Q: What is the target?

A: It is the lactose/cellobiose-specific IIB subunit of the phosphotransferase system from Olsenella profusa, or possibly one domain of it.

Target sequence: MRKVYLFCSAGMSTSMLAQRMQAVADEHEIPVRVDAFSVKQVDDICASDHPDVMLIGPQARFMYDSIHERHPDIPCAVIDQDDYGSLNGDRVLRQAIYLLKHEKQEGRA

Q: The partner is a 71-residue minibinder with three helices.

Starting sequence: SDSDERERELREMLDRYSDRANELLDEFYEEVDGMDEDEAEEVMERYDERFDELFAELMENPDLREFLFSS

Co-folded model of the target and the binder:
Amino acid sequence: MRKVYLFCSAGMSTSMLAQRMQAVADEHEIPVRVDAFSVKQVDDICASDHPDVMLIGPQARFMYDSIHERHPDIPCAVIDQDDYGSLNGDRVLRQAIYLLKHEKQEGRA
Amino acid sequence: SDSDERERELREMLDRYSDRANELLDEFYEEVDGMDEDEAEEVMERYDERFDELFAELMENPDLREFLFSS
Repeated sequence: MRKVYLFCSAGMSTSMLAQRMQAVADEHEIPVRVDAFSVKQVDDICASDHPDVMLIGPQARFMYDSIHERHPDIPCAVIDQDDYGSLNGDRVLRQAIYLLKHEKQEGRA
Repeated sequence: SDSDERERELREMLDRYSDRANELLDEFYEEVDGMDEDEAEEVMERYDERFDELFAELMENPDLREFLFSS
């Protein structure tokens, strides 16, 4: 079970997006767990639970570089703002899956 | 035809919420232009309430809620 964690500001919109992503994953029998957290919790969550992918909400885009520098072993990307605003769980889940596959290709090359 | 028009209407409503979210993002990034990360984070916290209100408004629409989360 791969852990796809969303990190953004206060949790309502991010939790809703995570719920939509989880519904898409369940429908297609994709073995991922999608959870949402405050971007303030990144360091604590990474220390305790070790996500396989981190997706950063567009409101926290300004923090992407510092987050990735502190956790360079975890694939990390910023969620597209149009997908975030429309709660497009399918496209955001596809982004997460791409990152999971890209990490494996890059790590094995 | 009725289900096609309903789906189109729901997509248009979601587009309007997405446009409003993008406007909030533009406003946020205009305000934090030139700030360091700690300063921008404080501004982000003020904008969090506005984003949560926007998405709470979206969730108060039962047709959108059903469209987004029924399965």

Where on the target does it sit?

A: The site combines helices and loops. It covers the target's S9 to R20 region, V39 and K40, the stretch from P58 to S66, and another from Q81 to L87. All structures and binding effects here are computed, and none is a laboratory measurement. Each variant is compared with the reference, meaning the best design so far, initially the starting sequence.

Q: What does L68A, in the binder's third helix, do?

A: Predicted binding is essentially unchanged, and the reference stays. L68 packs against target R20 and L87, whereas alanine touches M16. Both form a backbone hydrogen bond to R20, which needs no particular side chain and may explain the tolerance.

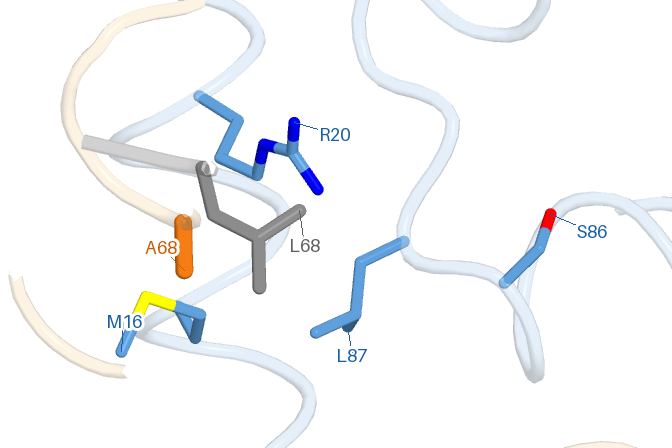
L68A near target M16, R20 and L87, with the old side chain gray, the new one orange and target residues blue. Here and below, any dashes link polar atoms that lie close in one sampled model; a bond that most other predictions lack is treated as absent in the text.

Q: What about F28V in the first helix with F55Q in the second?

A: Predicted affinity decreases, so neither is kept. F28 rests on target F62, while valine only grazes Q59. F55 spans target S13, M16, Y84, G85 and L87; glutamine retains only the first two, adding a hydrogen bond to the S13 backbone. Binder Y29 also loses backbone bonds to target Q59 and R61. Reduced nonpolar packing is a plausible cause, but the two mutations cannot be separated.

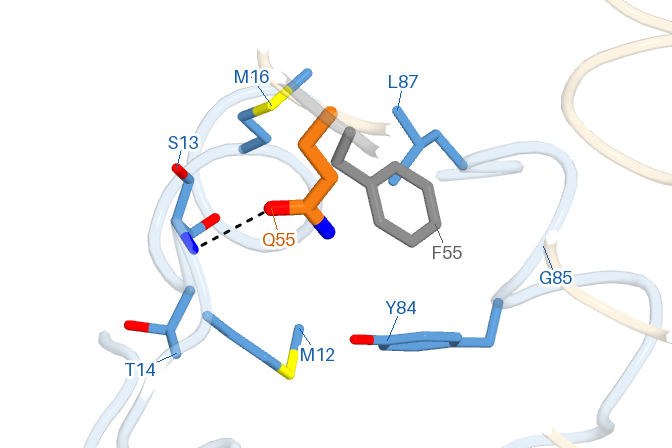
F55Q with target S13, M16, Y84, G85 and L87.

Q: How do L25M and Y29P, both in the first helix, fare?

A: Predicted binding is far weaker, and the pair is discarded. No reliable bound structure emerges. In the reference, L25 lies against target P58, Q59 and Q81, while Y29 packs on R61 and F62 and hydrogen-bonds to the neighboring target backbone. Proline lacks tyrosine's ring and hydroxyl and disrupts helices, making it the likelier culprit, though L25M may contribute.

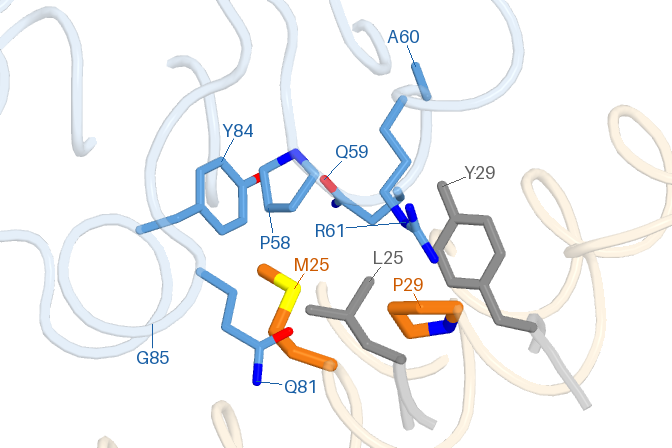
L25M and Y29P with target P58, Q59, R61 and Q81.

Q: And N22W in the first helix, with A56L in the second?

A: The variant is about level by the score and is not adopted. N22 hydrogen-bonds to target Q81 and D82; tryptophan simply packs against Q81. Leucine touches target M12, as alanine does. Both positions seem to have room for more bulk, without an evident benefit from this pair.

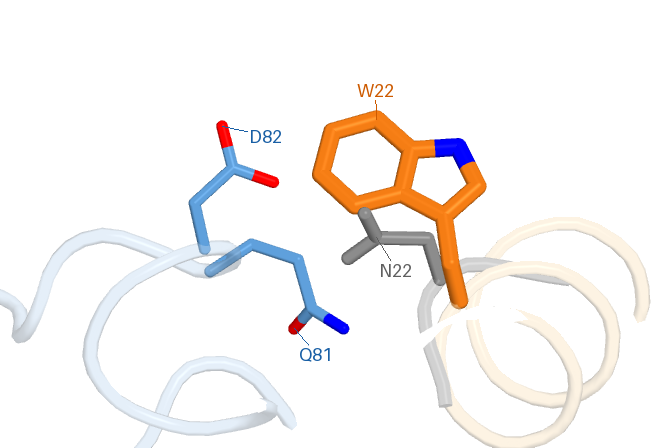
N22W beside target Q81 and D82.

Q: What happens with M44I, in the second helix?

A: Predicted affinity decreases sharply, so methionine stays. M44 fits against target S9, A60 and F62, but with isoleucine the complex cannot be modelled confidently. Both are hydrophobic, which suggests shape matters: methionine is long and flexible, while isoleucine is shorter and branches near the backbone.

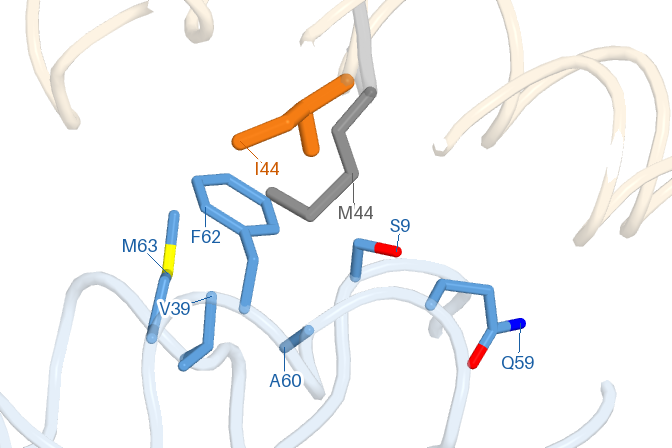
M44I with target S9, A60 and F62.

Q: What does F28E do in the first helix?

A: It is expected to reduce affinity greatly and is dropped. The binder has no dependable placement. F28 provides an aromatic contact with target F62, and glutamate would put a charge beside that nonpolar ring, where shedding water is probably costly.

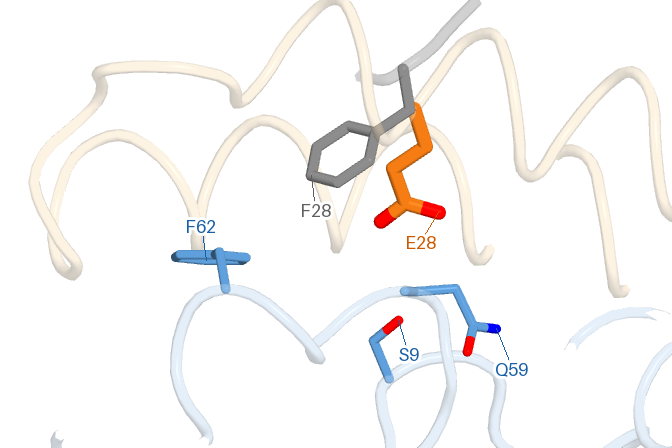
F28E near target S9, Q59 and F62.

Q: What of S18Y in the first helix and E37W in the second?

A: This variant is far inferior by the score and is set aside, with its binding arrangement uncertain. The small S18 sits against target G85 and S86. E37 packs on target F62 and M63 and hydrogen-bonds to S66. A large ring could crowd either spot, but the pairing leaves open which does.

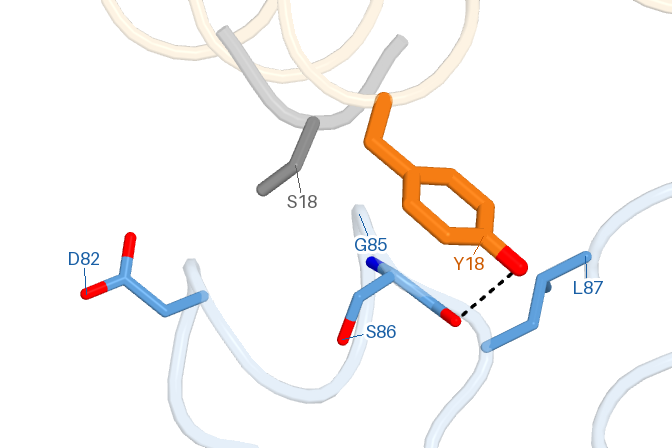
S18Y with target D82, G85, S86 and L87.

Q: How does the first helix take L25F and Y29Q?

A: Predicted binding is weaker, leaving the reference in place. Phenylalanine retains leucine's contacts with target P58, Q59 and Q81 and adds Y84. Glutamine, however, only brushes P58 and R61, giving up tyrosine's three bonds to the target backbone and its packing on F62. That points toward the loss of Y29, although L25F is not assessed alone.

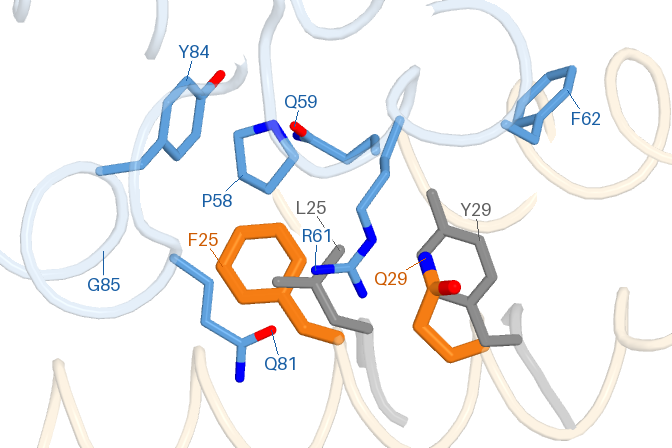
L25F and Y29Q with target P58, Q59, R61, F62, Q81 and Y84.

Q: What follows from A40F in the second helix plus L68I in the third?

A: Predicted affinity decreases steeply, and neither mutation is retained. There is no trustworthy model of the complex. A40 lies directly against target F62, where phenylalanine may not fit. L68 contacts target R20 and L87, but its tolerance of alanine makes A40F the stronger suspect, without clearing isoleucine.

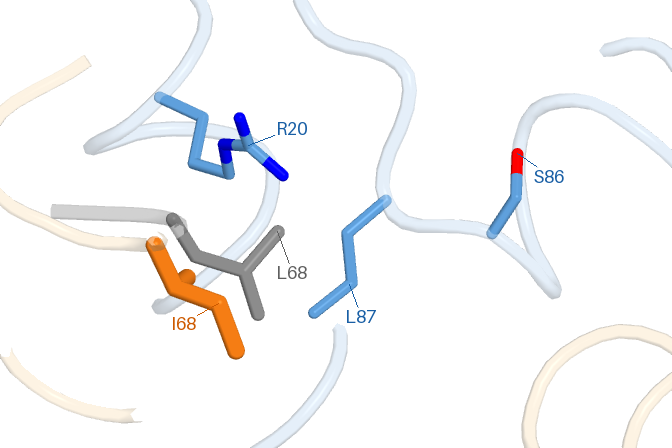
L68I beside target R20, S86 and L87.

Q: And L14F with S18D, both in the first helix?

A: The pair is expected to reduce affinity and is not kept. Phenylalanine turns a faint contact with target S86 into firmer packing. Aspartate replaces serine's close fit against G85 and S86 with glancing contacts, and binder N22 loses its bond to target D82. Repulsion between the new aspartate and D82 could be involved.

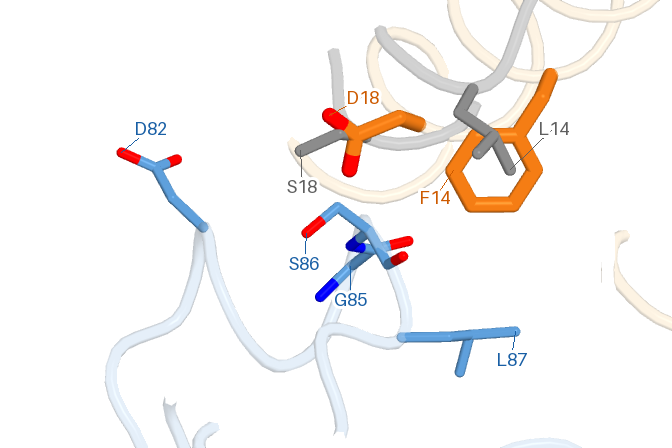
S18D and L14F with target D82, G85, S86 and L87.

Q: What is the effect of E37R, in the second helix?

A: Predicted binding is weaker, so glutamate remains. Arginine still touches target F62 but loses the M63 packing and the S66 hydrogen bond. Its length or positive charge may suit this spot poorly, though the contacts do not establish why.

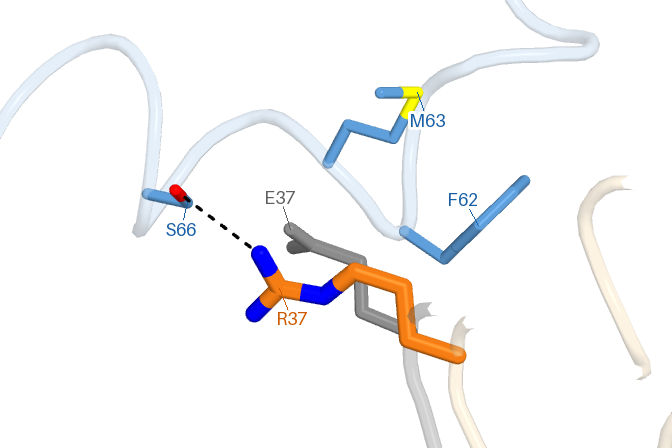
E37R with target F62, M63 and S66.

Q: What about N22V, in the first helix?

A: Predicted affinity increases, and this variant becomes the reference. Valine trades hydrogen bonds with target Q81 and D82 for packing on Q81, while binder L25 loses its Q81 contact. Exposed hydrogen bonds compete with water and may be worth little. Since tryptophan brings no gain alongside A56L, compactness may matter, but the contacts alone do not explain the improvement.

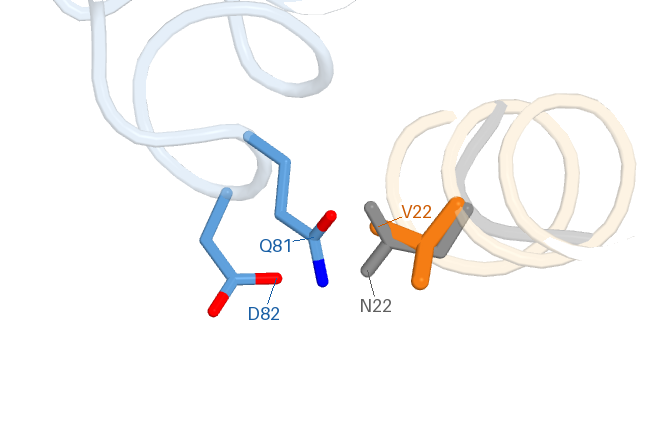
N22V beside target Q81 and D82.

Q: How do A21Q in the first helix and L68H in the third compare?

A: Predicted binding is about the same, and neither carries forward. A21 scarcely reaches target G85, whereas glutamine packs on Y84. Histidine gives up the packing and backbone bond of L68 with target R20, but the backbone of binder F67 takes over the bond. Position 68 again appears adaptable.

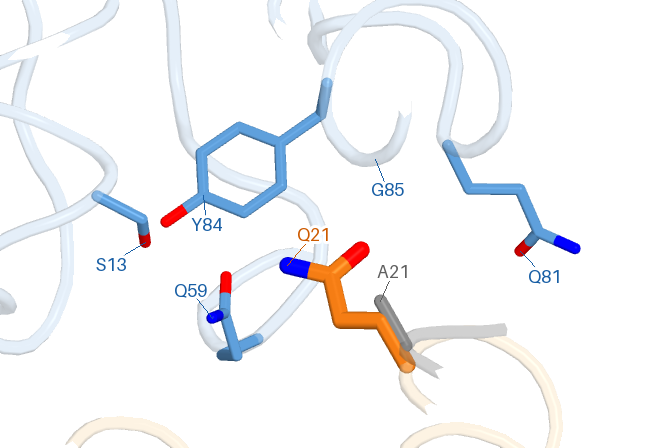
A21Q with target Q81, Y84 and G85.

Q: What comes of V32I in the first helix with D48T in the second?

A: The variant is superior by the score and becomes the reference, joining both mutations to N22V. V32 has no consistent target contact, while the longer isoleucine reaches F62. Threonine preserves aspartate's packing and hydrogen bond with target S9 without its charge, and binder M44 gains contact with V39. Fuller coverage of F62, easier burial of a neutral side chain, or both could account for the gain.

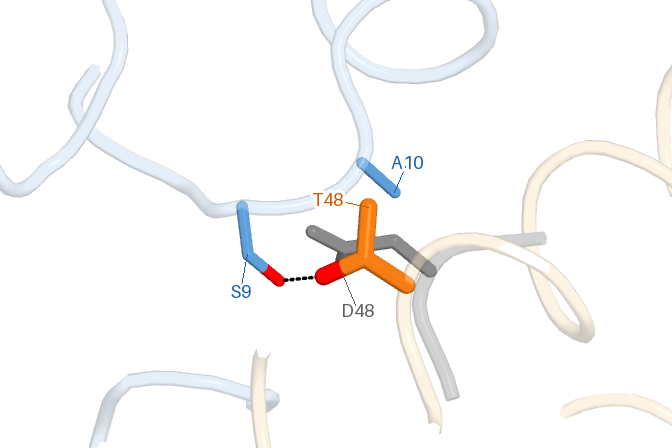
D48T next to target S9 and A10.

Q: What does D52E do in the second helix?

A: Predicted affinity hardly moves, so aspartate stays. In this reference, D52 only skims target A10, G11 and M12. The longer glutamate packs on A10 and M12 and hydrogen-bonds to the G11 and M12 backbone. The cost of desolvating and fixing a flexible, charged side chain may cancel those additions.

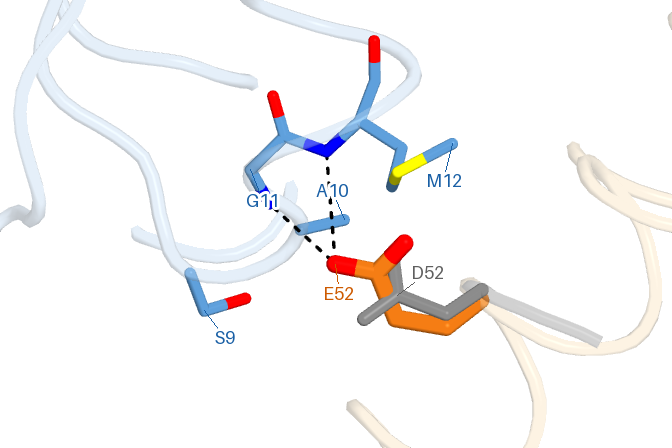
D52E with target A10, G11 and M12.

Q: And E7V with F28L, in the first helix?

A: They are expected to leave affinity much as it is, and are not adopted. Neither residue at position 7 engages the target steadily. At 28, leucine packs on target Q59 in place of F62. A sizable nonpolar side chain may therefore suffice, at least with binder I32 also covering F62.

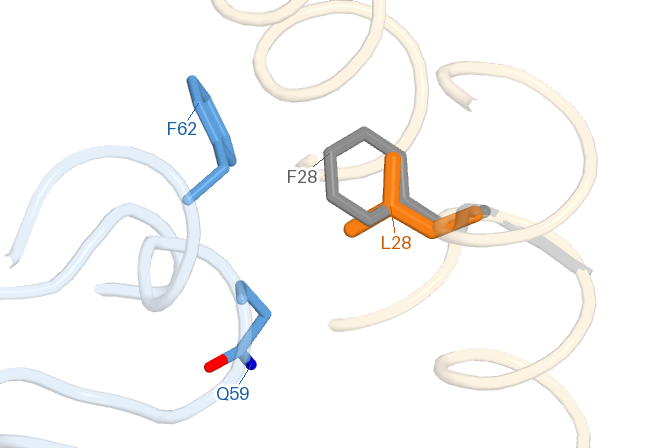
F28L with target Q59 and F62.

Q: What about E37L combined with D52E, in the second helix?

A: The result is comparable by the score, and the reference holds. E52 makes the same contacts with target A10, G11 and M12 as it does alone. Leucine keeps F62 but loses M63 and the S66 bond. As D52E alone is neutral, E37L looks roughly neutral too. Arginine loses those same contacts, so its penalty more likely reflects charge or size.

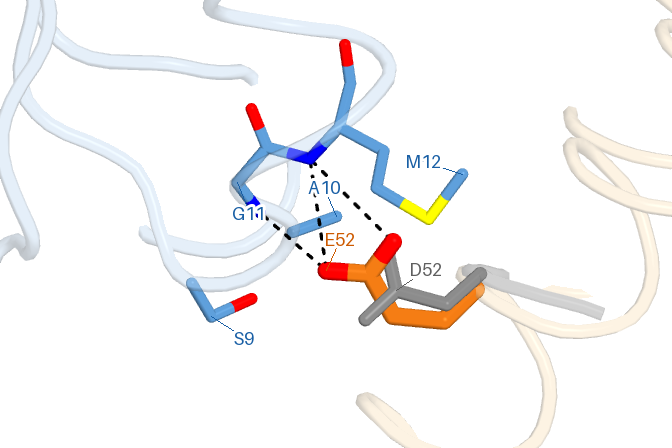
D52E shown with target S9, A10, G11 and M12.

Q: How do A21V in the first helix and E45D in the second fare?

A: Predicted binding is stronger, and both enter the reference. A21 makes no lasting contact here, while valine packs on target G85, whose lack of a side chain permits a close approach. Aspartate maintains glutamate's salt bridge with target K40, though it no longer packs against it. The G85 contact is an appealing explanation, but neither mutation is isolated.

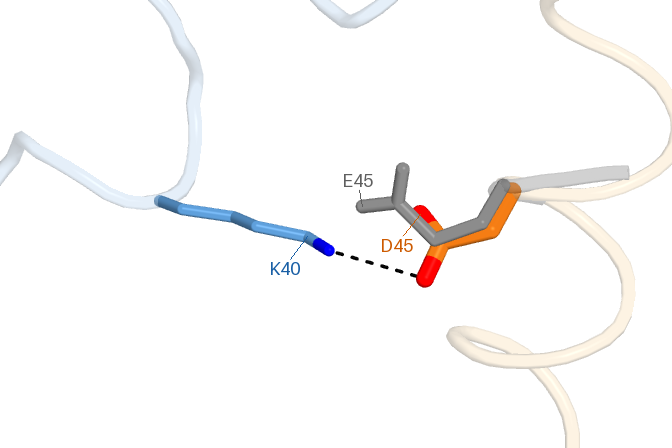
E45D beside target K40.

Q: Which design is best overall?

A: The one carrying A21V, N22V, V32I, E45D and D48T. Its predicted binding is far stronger than that of the start, and its interface is modelled with confidence.

Final sequence: SDSDERERELREMLDRYSDRVVELLDEFYEEIDGMDEDEAEEVMDRYTERFDELFAELMENPDLREFLFSS

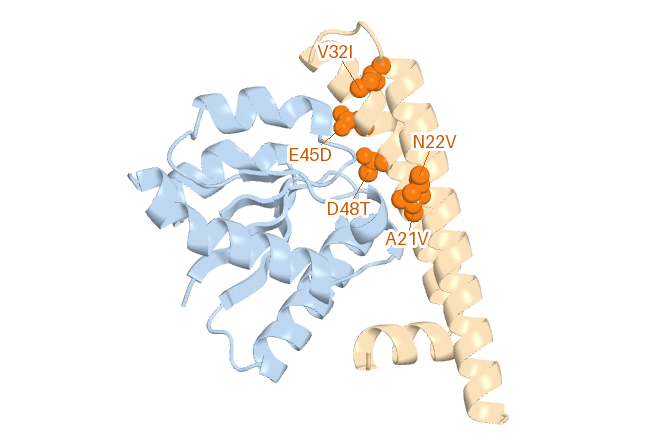
The final complex, with the target pale blue, the binder pale orange and side chains that differ from the start as orange spheres.

Q: What does this target want from a binder?

A: The predictions favor nonpolar packing around target F62: phenylalanine or leucine nearby at binder position 28, isoleucine at 32, a small residue at 40 and flexible methionine at 44. They favor tyrosine at 29, where it both packs and bonds to the target backbone, with L25 alongside against target P58, Q59 and Q81.

Along target Q81 to S86, compact side chains do best, with serine at 18 and valines at 21 and 22. The preferred design also has neutral T48 bonding to target S9, acidic residues at 41 and 45 pairing with K40, and F55, M59 and F69 covering M16. Position 68 accepts some variety, and extra hydrogen bonds at 52 bring no predicted gain.

The predictions argue most directly against glutamate at 28, isoleucine at 44 and arginine at 37. On the less certain evidence of paired mutations, they also discourage replacing Y29 or F55, putting a large ring at 18, 37 or 40, and placing an acid at 18.